Nanobody recognition of a NifU C-terminal domain

Target, the NIF system FeS cluster assembly NifU C-terminal domain-containing protein from the Parcubacteria group: MSSAIESALQEIRPYIAQHLGDIEFVKFEGGTVYVRMLGTCTHCPLSQLTLKAGVEALLKERVEGVENVEAI

Starting binder, a nanobody of 121 residues: QVQLVETGGGLVQPGGSLRLSCAASGFIDGLLLMGWARQVPGKGLEWVSYIYSDGGIYYQDSVKGRFTISRDNAKSTVYLQMNSLKPEDTAVYYCATLRIDEEKRSLDFSWGQGTQVTVSS

In silico complex, binder last:
Amino acid sequence: MSSAIESALQEIRPYIAQHLGDIEFVKFEGGTVYVRMLGTCTHCPLSQLTLKAGVEALLKERVEGVENVEAI
Amino acid sequence: QVQLVETGGGLVQPGGSLRLSCAASGFIDGLLLMGWARQVPGKGLEWVSYIYSDGGIYYQDSVKGRFTISRDNAKSTVYLQMNSLKPEDTAVYYCATLRIDEEKRSLDFSWGQGTQVTVSS
Repeated sequence: MSSAIESALQEIRPYIAQHLGDIEFVKFEGGTVYVRMLGTCTHCPLSQLTLKAGVEALLKERVEGVENVEAI
Repeated sequence: QVQLVETGGGLVQPGGSLRLSCAASGFIDGLLLMGWARQVPGKGLEWVSYIYSDGGIYYQDSVKGRFTISRDNAKSTVYLQMNSLKPEDTAVYYCATLRIDEEKRSLDFSWGQGTQVTVSS
């Protein structure tokens, strides 16, 4: 499960690069992927919107069982 | 390009209700989701609620049970029913779409002009 999520994050990186810095997989629990945002713009509005909607939408398409994405 | 027109904002007393509407027109190829973000005074933008193209729905924790998002595909319109409004809900509400462009490998956001919602006695 975690290697599938990490592979999917690599695949979607180009789509999110304009809006979000790098992200690191932390854990997967109860349908929720937890990630850590890397970089200085963790408070930018587009970063938060991209994380919750963009990353979540793209991971749900690629990895069965993913329902939510949250930053820690 | 996608054009988004919001209506339904206004001034309402605490405990009141409003229904926001957002009509989309133009080219909306690659649509992943459509929904509502809000600009709260002194804070940044935050997602309030959105609906995926496949029908899945997200609500921010602070609005669960009070707000309901819905979609009328025939009209290309999304609605946000806001009940039990609180002063904390005061914000400019923006209709937003998120599209994927597979050829450019990019995410594209489109925004409306926003509609003011004010909850005050």

The site on the target is largely helical, comprising a stretch around Tyr15 and His19 and another from Pro45 to Glu61, with a strand at its edge. Numbering is sequential along each chain and follows no antibody scheme. All structures and outcomes here are computed predictions, and none has been measured. Each mutant carries substitutions in the binder and is compared with the template, the best design so far.

1. Leucine 98 to isoleucine and serine 106 to tryptophan alter CDR3, where Leu98 rests on target Ala53 and Ser106 grazes target Tyr15 and Gln18. The pair is predicted to be neutral and is not kept. Ile98 retains the Ala53 contact, Trp106 meets Gln18 and binder Leu32 reaches target Leu58, all without evident benefit.

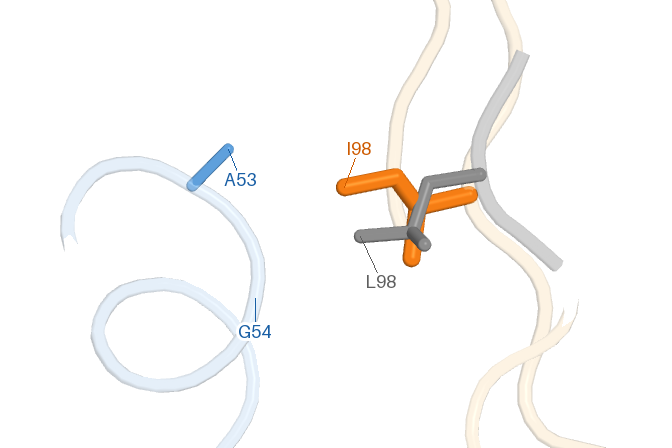
Leucine 98 to isoleucine near target Ala53 and Gly54, with the old side chain gray, the new one orange and target residues blue. Dashes in these pictures mark polar contacts in a single prediction; the discussion ignores those that don't recur across predictions.

2. Serine 106 to leucine accompanies phenylalanine 109 to lysine. The serine is peripheral, while the CDR3 phenylalanine lies against target His19, Leu49 and Thr50. The mutant ranks worse and cannot be placed reliably. A charge on this largely nonpolar patch may be costly, although the two effects are not separated.

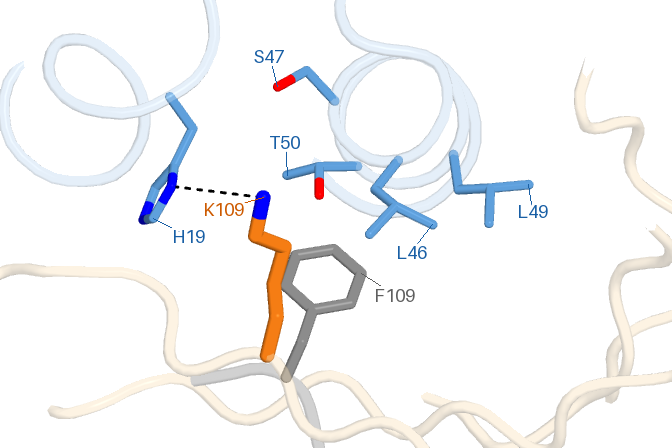
Phenylalanine 109 to lysine near target His19, Leu49 and Thr50.

3. Aspartate 101 to tryptophan and serine 106 to arginine replace two CDR3 residues that only brush target Tyr15, the serine also skimming Gln18. The combination is predicted to be deleterious, leaving the binding mode uncertain. Such marginal contacts do not explain the loss.

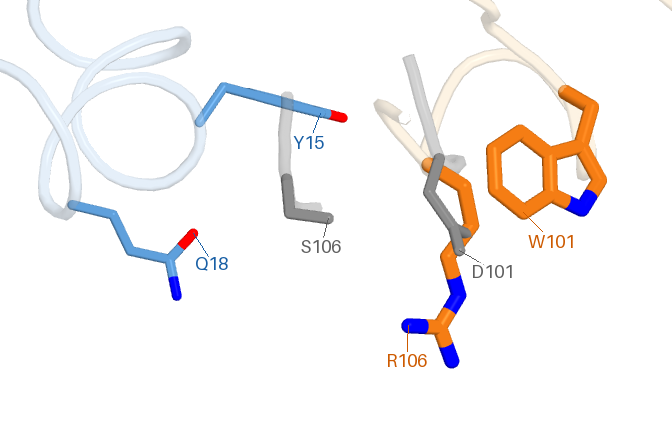
Aspartate 101 to tryptophan and serine 106 to arginine, laid onto the template's pose near target Tyr15 and Gln18.

4. Arginine 105 to proline changes a CDR3 residue lying against target Pro14 and Tyr15. The ranking is essentially unchanged, and the template stays. Proline touches the same pair, suggesting that this contact needs no positive charge.

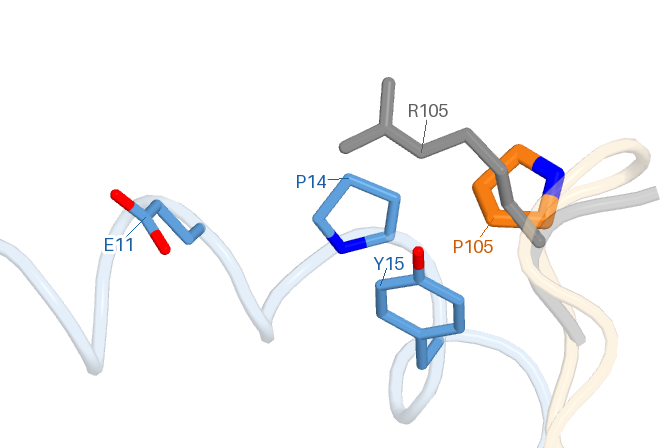
Arginine 105 to proline beside target Glu11, Pro14 and Tyr15.

5. Leucine 33 to isoleucine in CDR1 is paired with glutamate 102 to valine in CDR3. Leu33 touches target Ala53, and Glu102 hydrogen-bonds to target Tyr15. The modelled interface deteriorates, with no dependable arrangement emerging. Valine cannot make that side-chain bond, and two β-branched residues might disturb the loops, but the cause is unresolved.

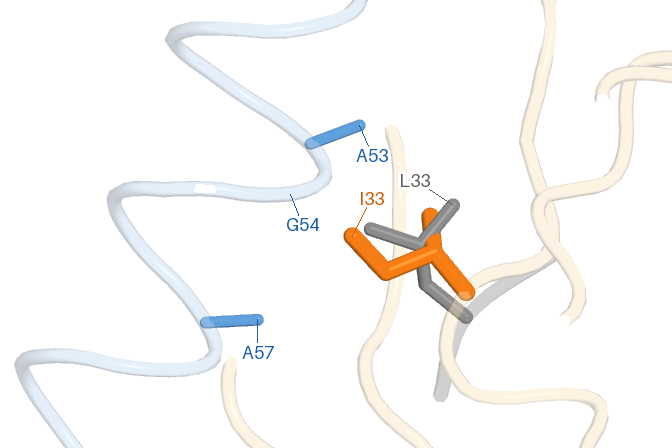
Leucine 33 to isoleucine near target Ala53, Gly54 and Ala57.

6. Leucine 107 to phenylalanine and phenylalanine 109 to methionine both fall in CDR3. Leu107 touches target Tyr15 and Leu58 and hydrogen-bonds through its backbone to His19, while Phe109 covers target His19, Leu49 and Thr50. The modelled interface improves greatly, and this mutant becomes the template. Phe107 contacts target Tyr15, His19, Thr50, Leu51, Gly54, Val55 and Leu58, apparently filling a hydrophobic pocket between the helices, while Met109 keeps only Thr50. Binder Tyr50 gains a hydrogen bond to target Lys52, whereas binder Glu102 loses its bond to Tyr15. This mutant alone cannot apportion the credit.

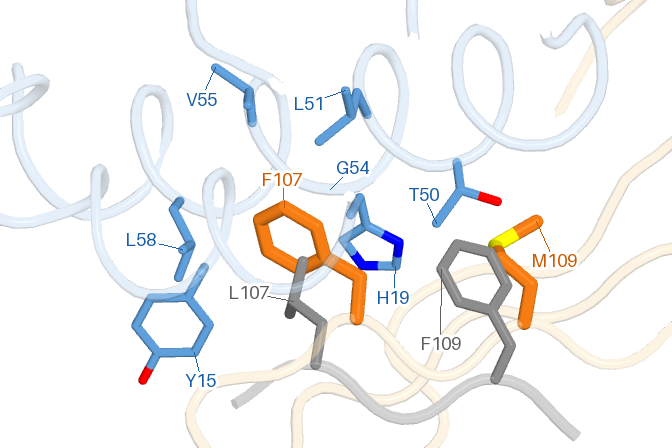
Leucine 107 to phenylalanine and phenylalanine 109 to methionine among target Tyr15, His19, Thr50, Val55 and Leu58.

7. Tyrosine 52 to arginine joins phenylalanine 107 to isoleucine. Tyr52, in CDR2, hydrogen-bonds to target Glu56 and lies along Ala57 and Lys60, while Phe107 occupies the pocket. The mutant ranks far worse and has no well-defined position on the target. Losing either ring could plausibly undo the fit.

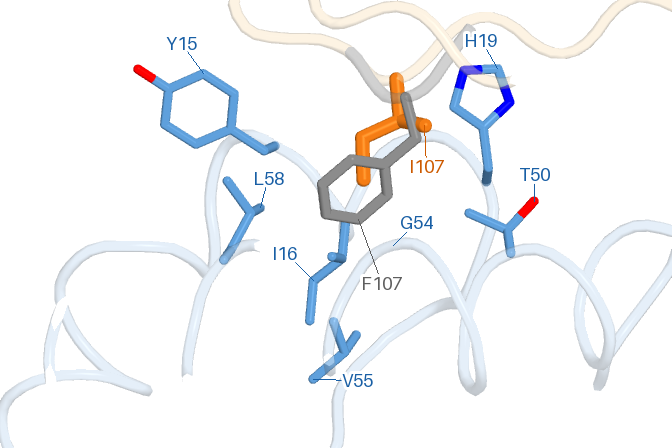
Phenylalanine 107 to isoleucine among target Tyr15, His19, Val55 and Leu58.

8. Leucine 33 to aspartate and leucine 98 to proline both concern target Ala53, which Leu98 contacts and Leu33 now only skims. Together they are predicted to weaken binding greatly, and the complex is poorly defined. A carboxylate beside a nonpolar surface, a proline constraining CDR3, or both may be responsible.

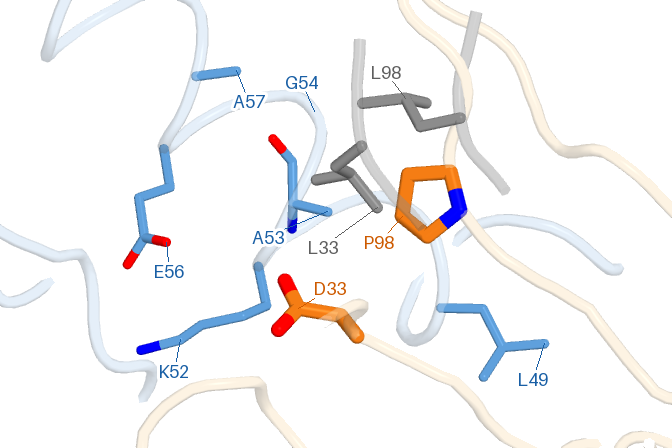
Leucine 33 to aspartate and leucine 98 to proline near target Ala53, Gly54 and Glu56.

9. Tyrosine 58 to asparagine replaces a CDR2 ring lying against target Lys52. The substitution is predicted to be deleterious. Binder Asn58 hydrogen-bonds to target Asn68, but Lys52 loses its contact with both this position and binder Trp47. The new bond seems a poor exchange for aromatic packing along the lysine.

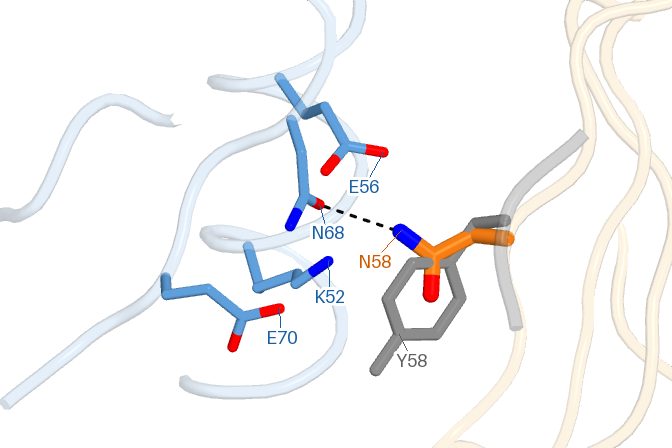
Tyrosine 58 to asparagine near target Lys52, Asn68 and Glu70.

10. Arginine 105 to proline, beside target Pro14 and Tyr15, is combined with phenylalanine 107 to leucine in the pocket. The mutant ranks worse. Pro105 preserves the arginine's contacts. Leu107 touches target Tyr15 and Gly54 and makes backbone hydrogen bonds to Tyr15 and His19, but misses much of the pocket. Since proline was neutral earlier, leucine is the likelier cause.

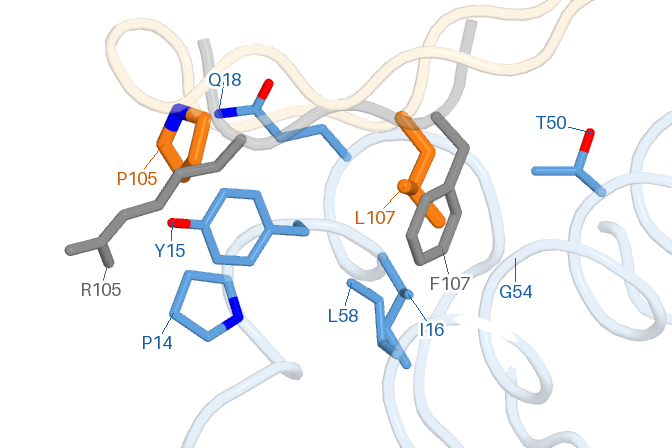
Arginine 105 to proline and phenylalanine 107 to leucine near target Pro14, Tyr15 and Gly54.

11. Tyrosine 50 to tryptophan changes a CDR2 residue that hydrogen-bonds to target Lys52 and Glu56. The modelled interface deteriorates sharply, and no trustworthy placement remains. The bulkier indole has no hydroxyl and probably cannot reproduce this polar arrangement.

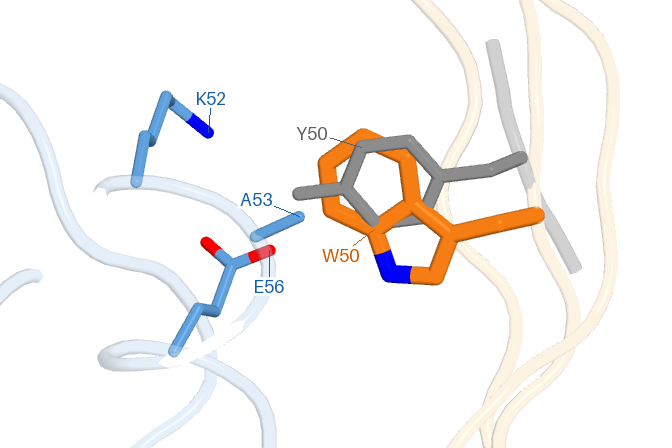
Tyrosine 50 to tryptophan beside target Lys52, Ala53 and Glu56.

12. Tyrosine 52 to alanine and tyrosine 58 to threonine replace two CDR2 rings, the first against target Glu56, Ala57 and Lys60, the second against target Lys52. The pair is predicted to be strongly deleterious, and the binder's orientation becomes uncertain. The short side chains presumably leave this helical face uncovered, though their shares in the loss are unknown.

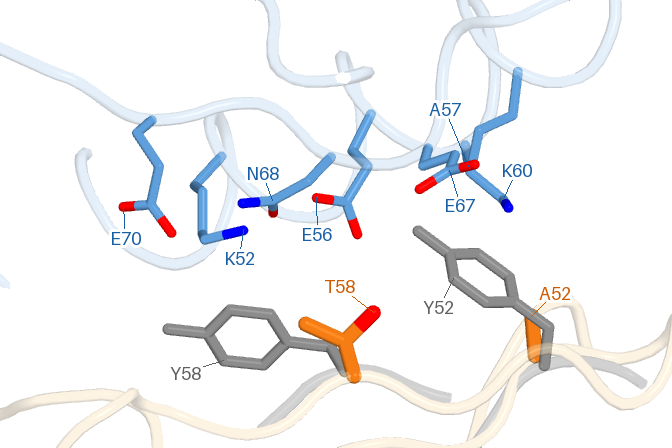
Tyrosine 52 to alanine and tyrosine 58 to threonine, laid onto the template's pose near target Lys52, Glu56, Ala57 and Lys60.

13. Phenylalanine 107 to leucine is now made alone, in the pocket between target Tyr15 and Val55. It is predicted to weaken binding. Leu107 resumes its starting contacts with target Tyr15, His19 and Leu58, and binder Tyr50 loses its bond to target Lys52. Because binder Met109 is still present, this isolates a contribution from the phenyl ring, probably its fuller occupation of the pocket.

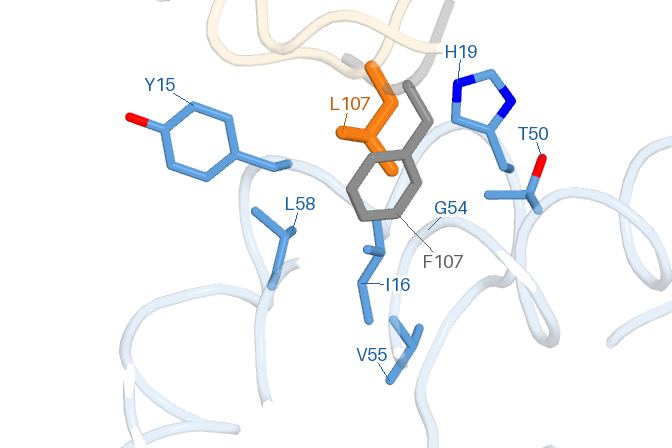
Phenylalanine 107 to leucine among target Tyr15, His19, Val55 and Leu58.

14. Lysine 104 to histidine alters a CDR3 residue that scarcely reaches target Gln18. The change is predicted to be neutral and is not carried forward. Histidine is equally remote, so the side chain probably matters little.

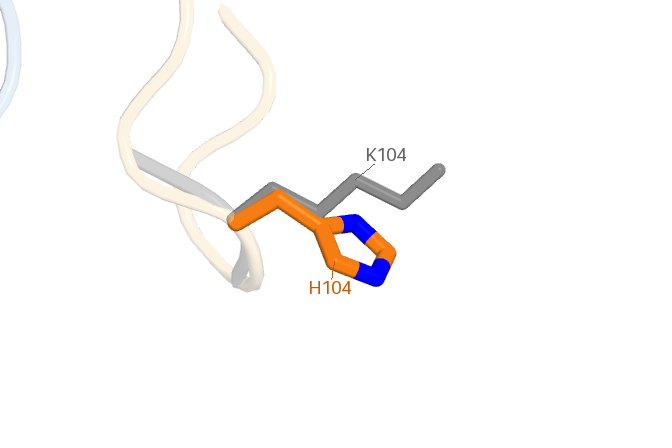
Lysine 104 to histidine, with no target residue close enough to be drawn.

15. Isoleucine 100 to phenylalanine changes a CDR3 contact with target Tyr15 and Leu58. The mutant ranks far worse, and its contacts cannot be assigned with confidence. With binder Phe107 already against both residues, there may be no room for another ring.

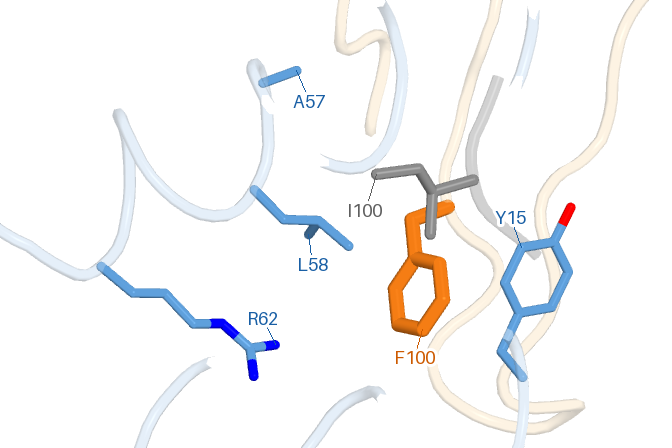
Isoleucine 100 to phenylalanine near target Tyr15, Ala57, Leu58 and Arg62.

16. Leucine 98 to tyrosine replaces the residue resting on target Ala53. Binding is predicted to weaken greatly, and no convincing complex forms in the model. Isoleucine was tolerated here in an earlier pair, which suggests a close fit that admits an aliphatic side chain but not a long phenol.

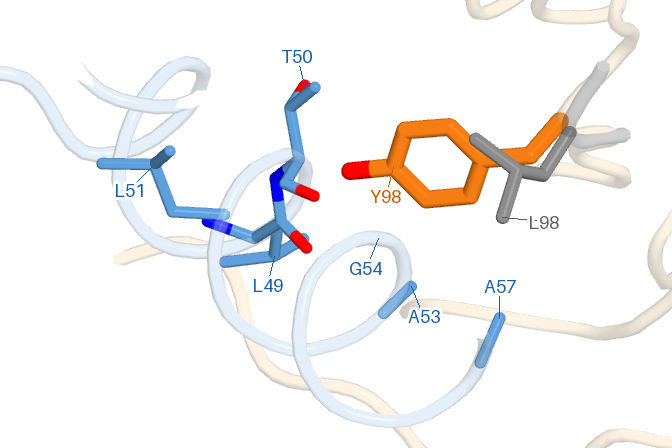
Leucine 98 to tyrosine, laid onto the template's pose near target Thr50, Ala53 and Gly54.

17. Tyrosine 52 to histidine accompanies arginine 105 to lysine. Tyr52 engages target Glu56, Ala57 and Lys60, and Arg105 touches target Pro14 and Tyr15. The mutant ranks better and becomes the template. Both new residues keep these contacts, including the hydrogen bond to Glu56. Binder Asp54 gains a salt bridge with target Lys60 and binder Leu33 returns to target Ala53, although binder Trp47 leaves target Lys52. The smaller ring may let CDR2 settle closer, but neither substitution can be credited alone.

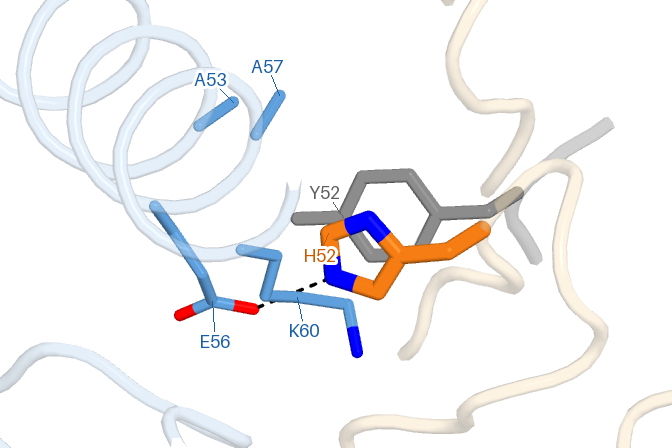
Tyrosine 52 to histidine beside target Glu56, Ala57 and Lys60.

18. Histidine 52 to phenylalanine exchanges the ring that hydrogen-bonds to target Glu56. The modelled interface deteriorates. Phe52 still lies along target Glu56, Ala57 and Lys60 but makes no hydrogen bond, and binder Leu32 and Leu98 lose touch with target Ala57 and Gly54, respectively. The position appears to favor a ring bearing a hydrogen-bond donor, as histidine and tyrosine do.

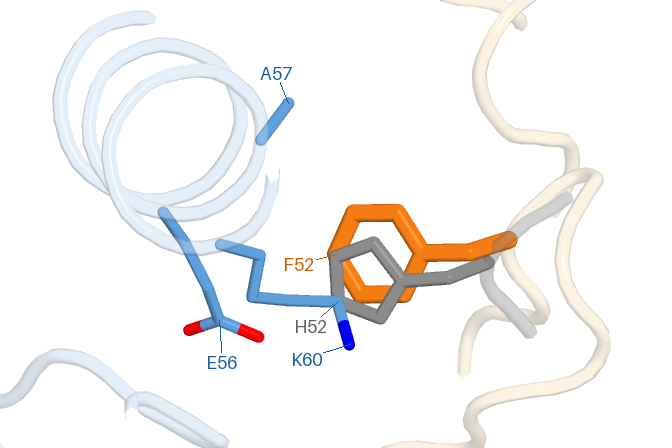
Histidine 52 to phenylalanine beside target Glu56, Ala57 and Lys60.

19. Leucine 32 to arginine changes a CDR1 residue touching target Ala57. The substitution is predicted to be beneficial and is kept. Arg32 forms a salt bridge with target Glu61, which probably outweighs the loss of the Ala57 contact and of that between binder Leu98 and target Gly54.

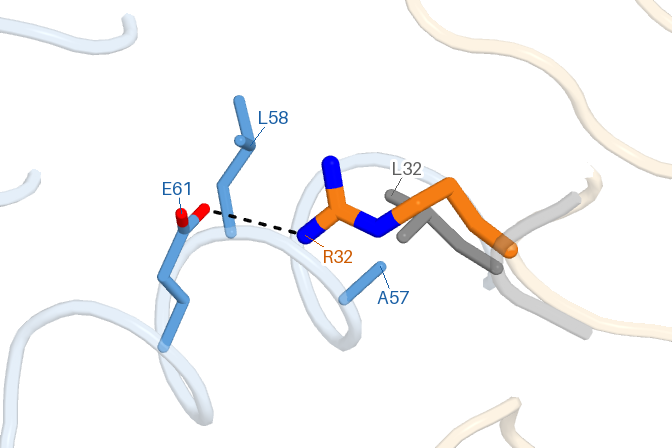
Leucine 32 to arginine near target Ala57, Leu58 and Glu61.

The best design overall carries Arg32, His52, Lys105, Phe107 and Met109. It ranks far better than the starting binder, and its interface is predicted with confidence.

Final binder: QVQLVETGGGLVQPGGSLRLSCAASGFIDGLRLMGWARQVPGKGLEWVSYIHSDGGIYYQDSVKGRFTISRDNAKSTVYLQMNSLKPEDTAVYYCATLRIDEEKKSFDMSWGQGTQVTVSS

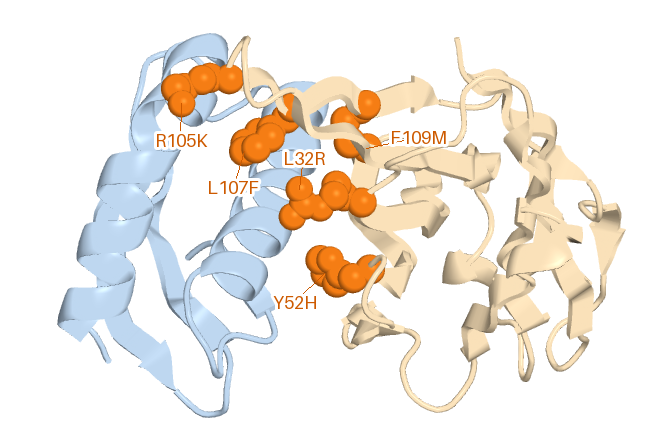
The whole final complex, with the target pale blue, the binder pale orange and the side chains that differ from the start as orange spheres.

Against this target, the predictions favor a hydrophobic center with a polar border. At the center, binder position 107 is best served by phenylalanine, seated between the target helices. It is flanked by medium-sized aliphatic residues: binder Leu33 and Leu98 on target Ala53, Ile100 on target Tyr15 and Leu58, and Met109 on target Thr50. The binder's framework residues Leu45, Trp47 and Trp111 cover target Leu49, although none was varied.

At the border, the predictions favor binder Tyr50 bonding to target Lys52 and Glu56, a donor-bearing ring at binder position 52 for the same glutamate, and binder Tyr58 along the lysine. Complementary charges complete the site, with binder Arg32 facing target Glu61 and binder Asp54 facing target Lys60. Binder positions 104 and 105 appear more tolerant. The changes to avoid are bulkier aromatic side chains at binder positions 50, 98 and 100, loss of the ring at 58 or 107, and loss of the donor at 52. Charges at 33 and 109 also look unfavorable, though that evidence comes only from paired substitutions.